Nanobody recognition of an archaeal initiation factor

The target is the beta subunit of translation initiation factor 2 from a Candidatus Woesearchaeota archaeon. Its site combines a long loop with a short helix and neighbouring turns.

Target sequence: MAFKHKYEDMLKKAYKQLPEVEATDSRFEIPKVHGRLQGNRTIITNFNQIASYLRRDESHFLKFMVRELATTCEVNNGAATFVGKHSPSVLNTKIEKYVKEFVLCKQCGKPDTELIVEKDDTFKRCEACGSKVSIRSIK

Starting nanobody: QVQLQESGGGLVQPGGSLRLSCAASGSVSSIKAVGWYRQPPGKQREWVATISSRGGIHYADSVKGRFAISRDNAKNTVYLQMNDLKPEDTAVYYCNALTRYDPSWGQGTQVTVSS

Predicted starting complex, target first:
């Protein structure tokens, strides 16, 4: 095997081993809100899609958002209508807070978690590392 | 960019069943969730069901227990199994994909429930 040929094969192998810089579509990425303002109300049209992506009950997610925004909300037709004018930036920040507190595993950082209720206590259990920790209930 | 094509609509008697398909093409790996929506004659479009790439599933109250949403990742297709159909389910059914880009909509498929 010629030296030059072996060198070129090593370079091709090294480039194949380099990670692609392109974002992988399988990674966990918190969706941004889509919606509009209508008078003194903020309508989030993709609310149920976000809840489904986070693998959380819509009611639990809604309760958090209502408390964080200090407002009231109606869910109709999969869309959440919050009283008040709330910017997408504020809404997305609150969703990130929800994810950090209730979705991401504190031990390994992965989003593969579920909420379990046992005798009025709520736990977050990680399917990836097996961690199970108590978390606050949303009142 | 994602393109969606609905199929499986048709005419069915009350109590019957249909399975709708939403086939995705293009940047399919960018899809985070797929929702089914419907527009009854003379009414606004309404949400029906959602399934996410991470497995979360939600249904509108009006279809719970009668409709089932599922996906086949190998075919990049989301299904809506509609059972115990009622005249009130008559509508054009659309699928919608949540991506990191703007949402994508299909062209719709007509479902008619009539005796």

Numbering runs sequentially along each chain, without an antibody scheme. Every structure and binding outcome here is computed, and none comes from measurement. Each step makes replacements in the parent, the best binder so far.

Step 1. S30N+L98I+R100K alters CDR1 and CDR3. In the parent, S30 grazes target D25, L98 rests against target P31 and Q49, and R100 forms salt bridges with target D25 and E29. Predicted binding is much weaker, and no reliable complex emerges. The replacements are conservative, so side-chain shape may matter here, but none can be blamed individually.

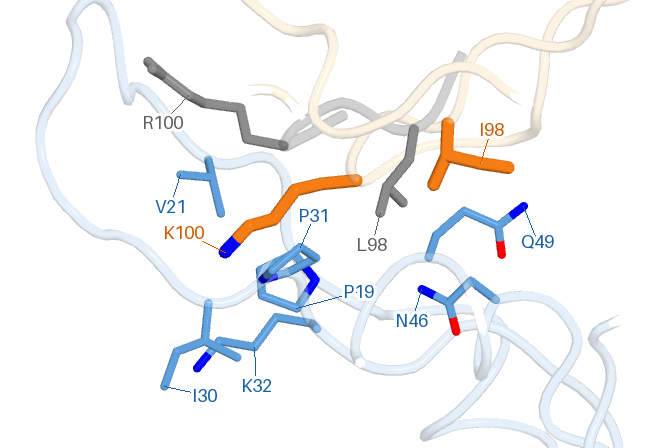
R100K and L98I near target P31, K32 and Q49, with old side chains gray, new ones orange and target residues blue. The close-ups each come from a single predicted structure, whose polar contacts are dashed; the text goes by what most predictions agree on, which may be fewer bonds.

Step 2. R100P removes the CDR3 arginine that pairs with target D25 and E29. This is expected to hurt, and the binder's placement becomes uncertain. Proline cannot form salt bridges, and this parent apparently has nothing to compensate for their loss.

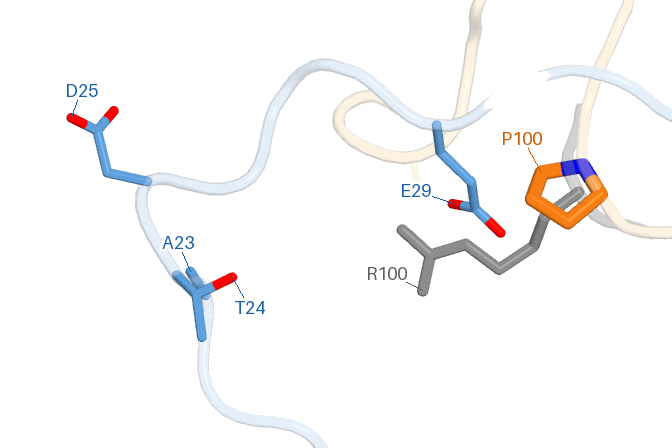
R100P beside target D25 and E29.

Step 3. K32Y+N96S+L98N replaces a CDR1 lysine that pairs with target E29 and lies against P31 and Y53. In CDR3, it changes the asparagine hydrogen-bonded to target Q49 and the leucine covering target P31 and Q49. The variant is predicted to bind far more weakly, without a dependable orientation. Losing charge, reach and nonpolar surface together may be too costly.

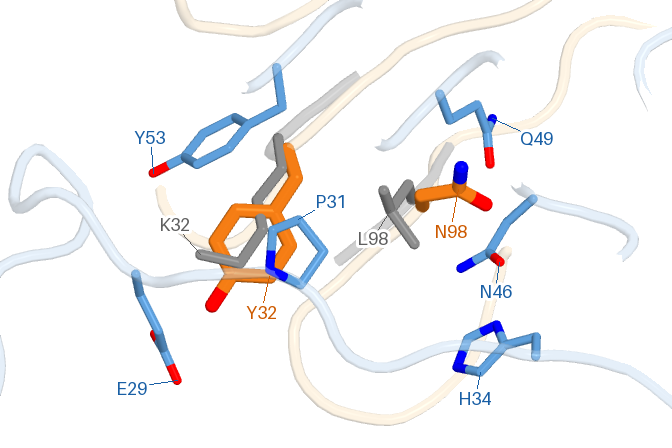
K32Y and L98N laid onto the parent's pose, near target E29, P31, Q49 and Y53.

Step 4. S52K+S53R+R54Y rewrites part of CDR2. Binder S52 contacts target S52 and Y53, hydrogen-bonding to the former's backbone, while binder S53 brushes target Y53. Binder R54 lies against target F28, Y53, R55 and P111, bonding to the backbones of Y53 and P111. The set is predicted to be very damaging and yields no credible complex. Crowding at the helix or loss of the arginine's bonds could be responsible.

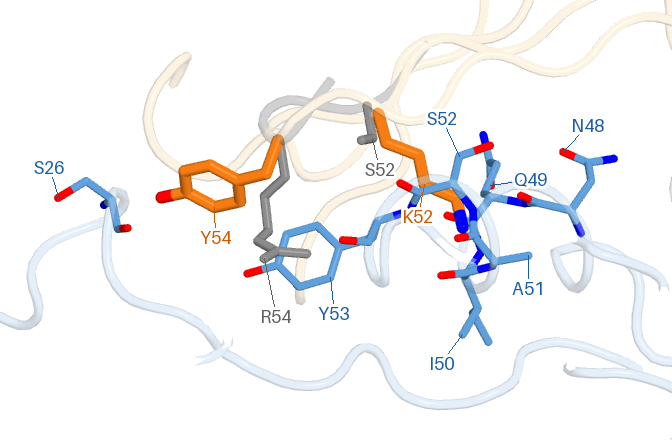
R54Y and S52K laid onto the parent's pose, near target Q49, S52 and Y53.

Step 5. S30Y+H58L+L98Q touches all three CDRs. Binder S30 barely reaches target D25, and binder L98 covers target P31 and Q49. Binder H58 meets target A51 and S52, hydrogen-bonding to S52 and the R56 backbone. Predicted binding is weaker, with the docking unresolved. A polar glutamine may suit the target's proline ring poorly, though its effect is not isolated.

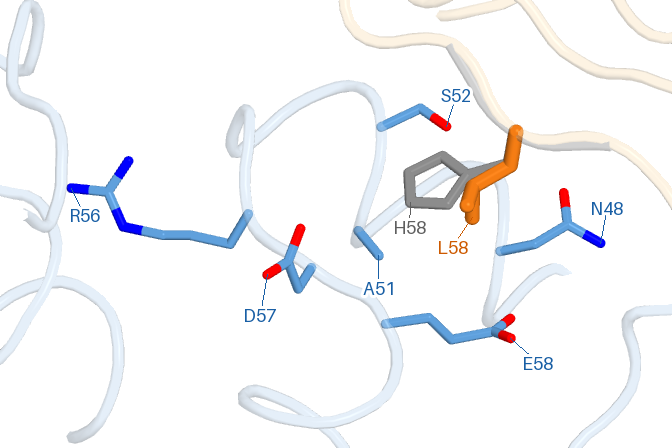
H58L laid onto the parent's pose, near target A51, S52 and R56.

Step 6. A33M+T50H+Y101D changes two binder residues resting on target Q49, of which T50 also hydrogen-bonds to target N48. Binder Y101 only skims target H34. The combination is expected to hurt severely, and no trustworthy pose results. Methionine and histidine together may overfill the space beside the helix.

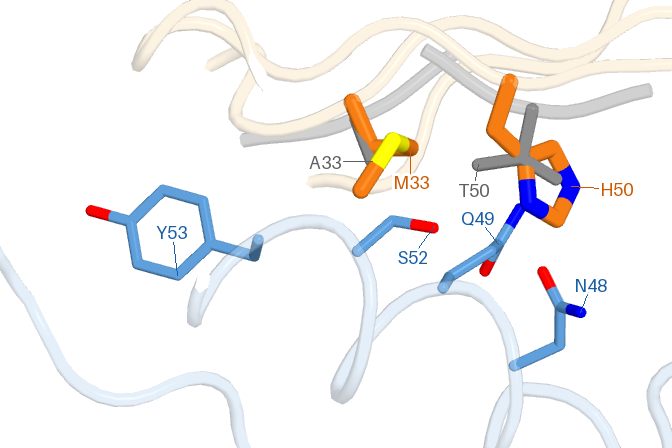
T50H and A33M near target N48, Q49, S52 and Y53.

Step 7. A33V+R100P+P103E alters binder contacts with target Q49 (from A33), D25 and E29 (from R100), and H34 (from P103). Predicted binding is stronger, and this variant becomes the parent. Binder V33 reaches target Y53 as well as Q49, while E103 only grazes target H34 and Q49. Binder P100 rests on target E29 and makes a backbone hydrogen bond with target K32. Binder K32 trades its salt bridge for a bond to the target R27 backbone, and binder H58 loses target A51 and R56. Since R100P alone is unfavorable, the gain seems to need one or both companions, perhaps through valine's fuller packing.

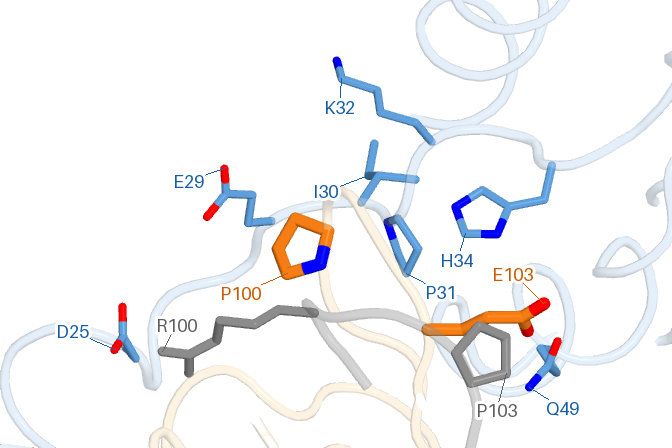
R100P and P103E near target E29, K32 and H34.

Step 8. G56Y puts an aromatic ring on a CDR2 glycine that lightly touches target S52 and R55. The variant is predicted to bind much more weakly and has no convincing placement. Tyrosine's broad, rigid ring may fit badly in this parent.

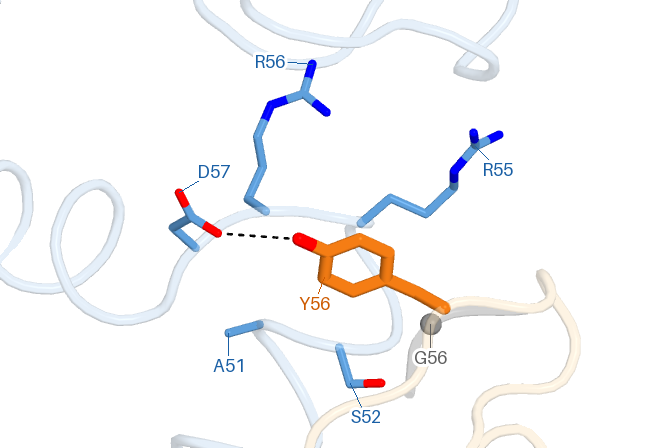
G56Y near target S52, R55 and R56.

Step 9. S29D+R54K+T99K changes binder S29 and T99, which skim target D25 and P31 respectively, and binder R54, which spans target F28, Y53, R55 and P111. This is predicted to be highly damaging, leaving the complex undefined. Lysine lacks arginine's flat, multiply bonding tip, and the aspartate may repel target D25. Either could contribute.

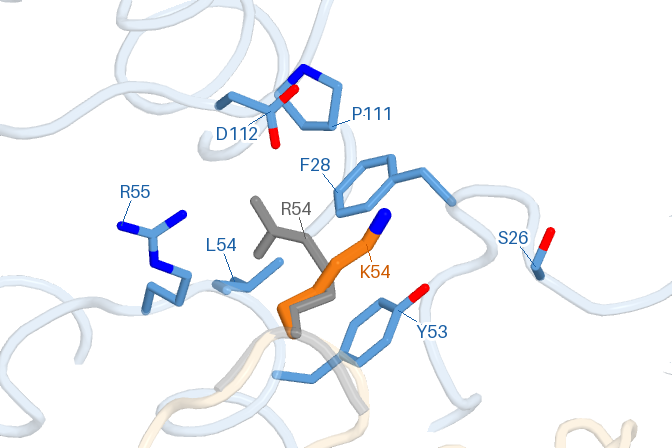
R54K laid onto the parent's pose, near target F28, Y53, R55 and P111.

Step 10. R54M+P100N+E103T replaces the same arginine, the proline on target E29, and the glutamate grazing target H34 and Q49. Predicted binding is far weaker. Binder M54 still meets target F28, Y53 and R55 but loses P111 and both hydrogen bonds. Binder N100 keeps proline's contacts and adds a bond to target E29, T103 skims target H34, and T50 leaves target Q49. The likeliest inference is that packing at position 54 cannot substitute for arginine's polar bonds.

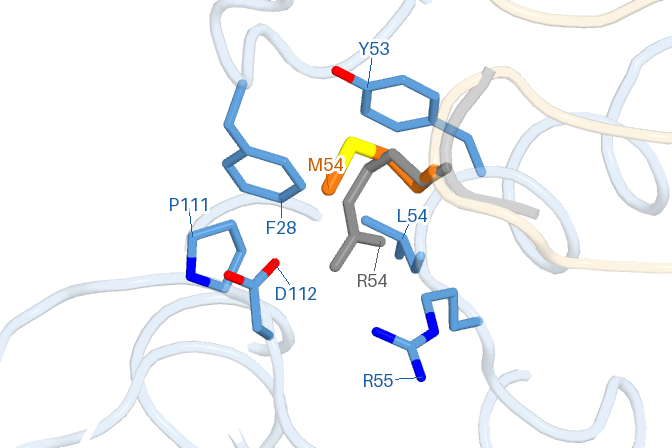
R54M near target F28, Y53, R55 and P111.

Step 11. S52T+G56R+L98D changes the binder serine against target S52 and Y53, the glycine near target S52 and R55, and the leucine on target P31, N46 and Q49. The replacements are expected to hurt greatly, and the orientation is uncertain. Burying aspartate in leucine's place is probably costly, and the new arginine may repel target R55.

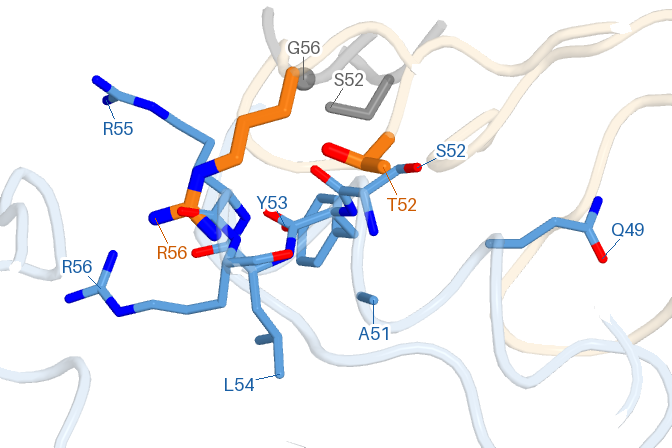
S52T and G56R laid onto the parent's pose, near target S52, Y53 and R55.

Step 12. V28W+K32Y+R54Y introduces three aromatics. Binder V28 has no steady partner, K32 contacts target R27, P31 and Y53, and R54 bonds to the backbones of target Y53 and P111. Much weaker binding is predicted, with no reliable arrangement of the chains. Rings probably cannot reproduce the reach and bonding of the two basic side chains.

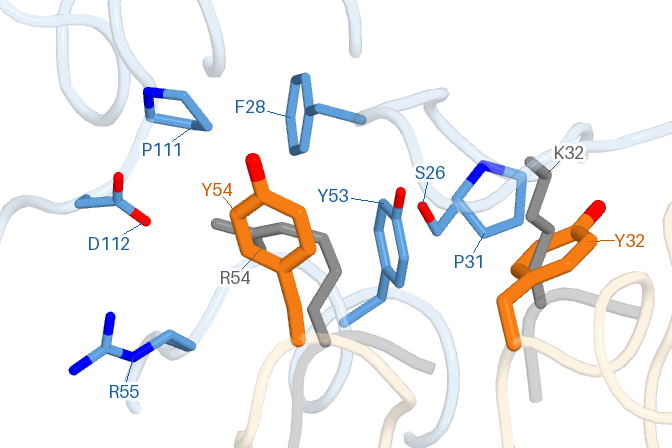
R54Y and K32Y near target F28, P31, Y53 and P111.

Step 13. S52P+H58I+Y101D replaces two CDR2 residues that hydrogen-bond to target S52, and a CDR3 tyrosine that bonds to target E29 and rests on target K32. The variant is predicted to bind far more tightly and is carried forward. Binder P52 lies against target S52 and Y53, binder I58 covers target N48 and S52, and binder D101 forms a salt bridge with target K32. Binder K32 and R54 gain salt bridges to target E29 and D112 respectively. The binder G56 backbone bonds to target S52, while binder T50 loses its bond to target N48. Nonpolar packing and charge pairing plausibly share the credit, although Y101D also appears in the unfavorable step 6.

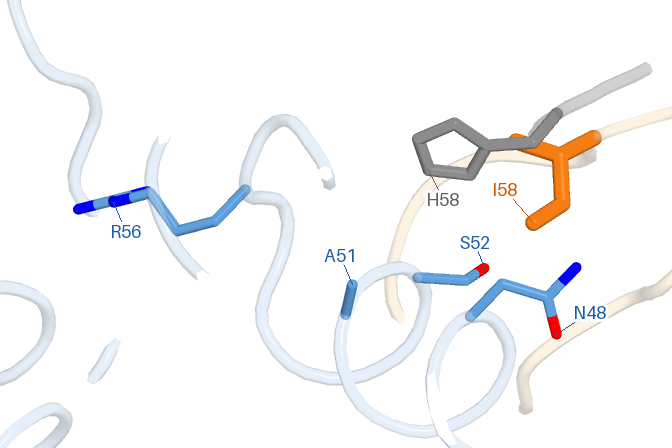
H58I near target N48, A51 and S52.

Step 14. G56L adds a side chain to the glycine whose backbone bonds to target S52. This is predicted to be advantageous, and it joins the parent. Binder L56 meets target E20 and R55 and adds a backbone-to-backbone bond with target S52. Binder R54 no longer sits against the like-charged target R55. Leucine may fit the aliphatic stems of these charged target residues better than tyrosine or arginine, though those were tried in an earlier parent.

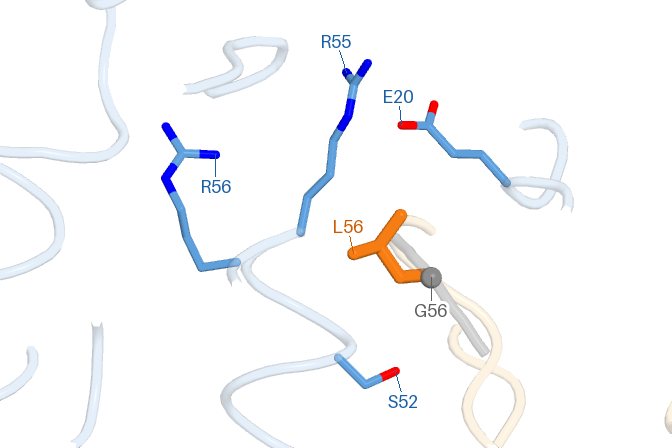
G56L near target E20, S52 and R55.

Step 15. K32Y+G55F+D101N changes the lysine on target R27, P31 and Y53, a glycine backbone-bonded to target V21, and the aspartate paired with target K32. Predicted binding is much weaker, and no firm pose remains. The salt bridge is forfeited, and phenylalanine may distort the CDR2 turn, but the effects cannot be separated.

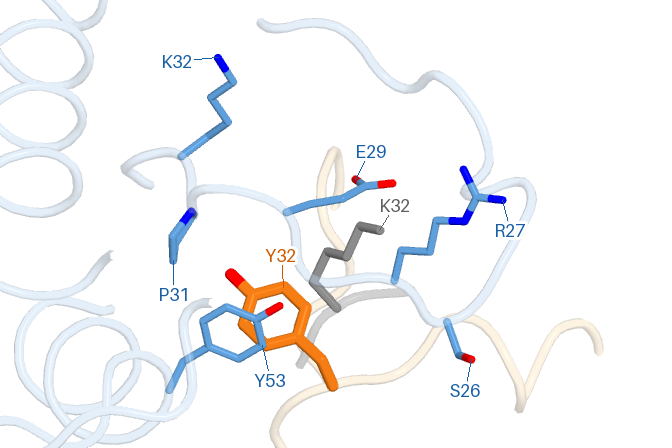
K32Y near target R27, P31 and Y53.

The best design comes from step 14 and carries A33V+S52P+G56L+H58I+R100P+Y101D+P103E. It is predicted to bind far more tightly than the start, with a confidently modelled interface.

Final nanobody: QVQLQESGGGLVQPGGSLRLSCAASGSVSSIKVVGWYRQPPGKQREWVATIPSRGLIIYADSVKGRFAISRDNAKNTVYLQMNDLKPEDTAVYYCNALTPDDESWGQGTQVTVSS

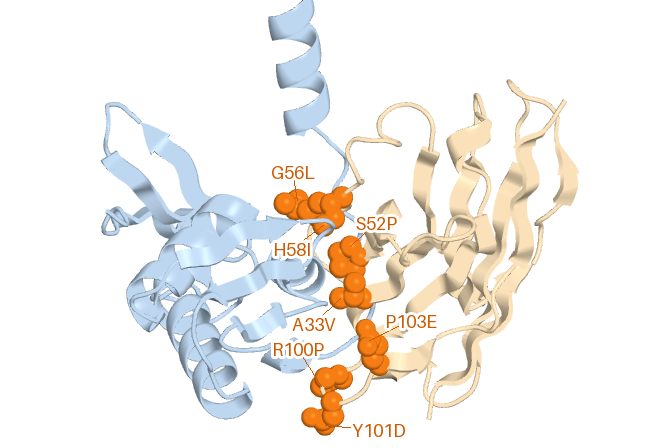
The whole final complex, with the target pale blue, the binder pale orange and side chains that differ from the start as orange spheres.

The predictions favor compact nonpolar side chains against the target helix from N48 to Y53, supplied by binder V33, P52 and I58. Binder L56 extends this packing to target E20 and R55, and binder L98 covers target P31. Polar bonds complete the fit: binder Y37 and N96 meet target Q49, while the backbones at binder 53, 55 and 100 meet target T24, V21 and K32 respectively.

They also favor three charged binder residues: K32 toward the target R27 backbone, R54 toward target F28, Y53 and D112, and D101 opposite target K32. Changes to avoid are tyrosine at binder 32 or 56, replacement of R54, and polar residues at 98. Apart from G56Y, these cautions rest on combined replacements, and as R100P shows, a residue's predicted value can depend on the changes that accompany it.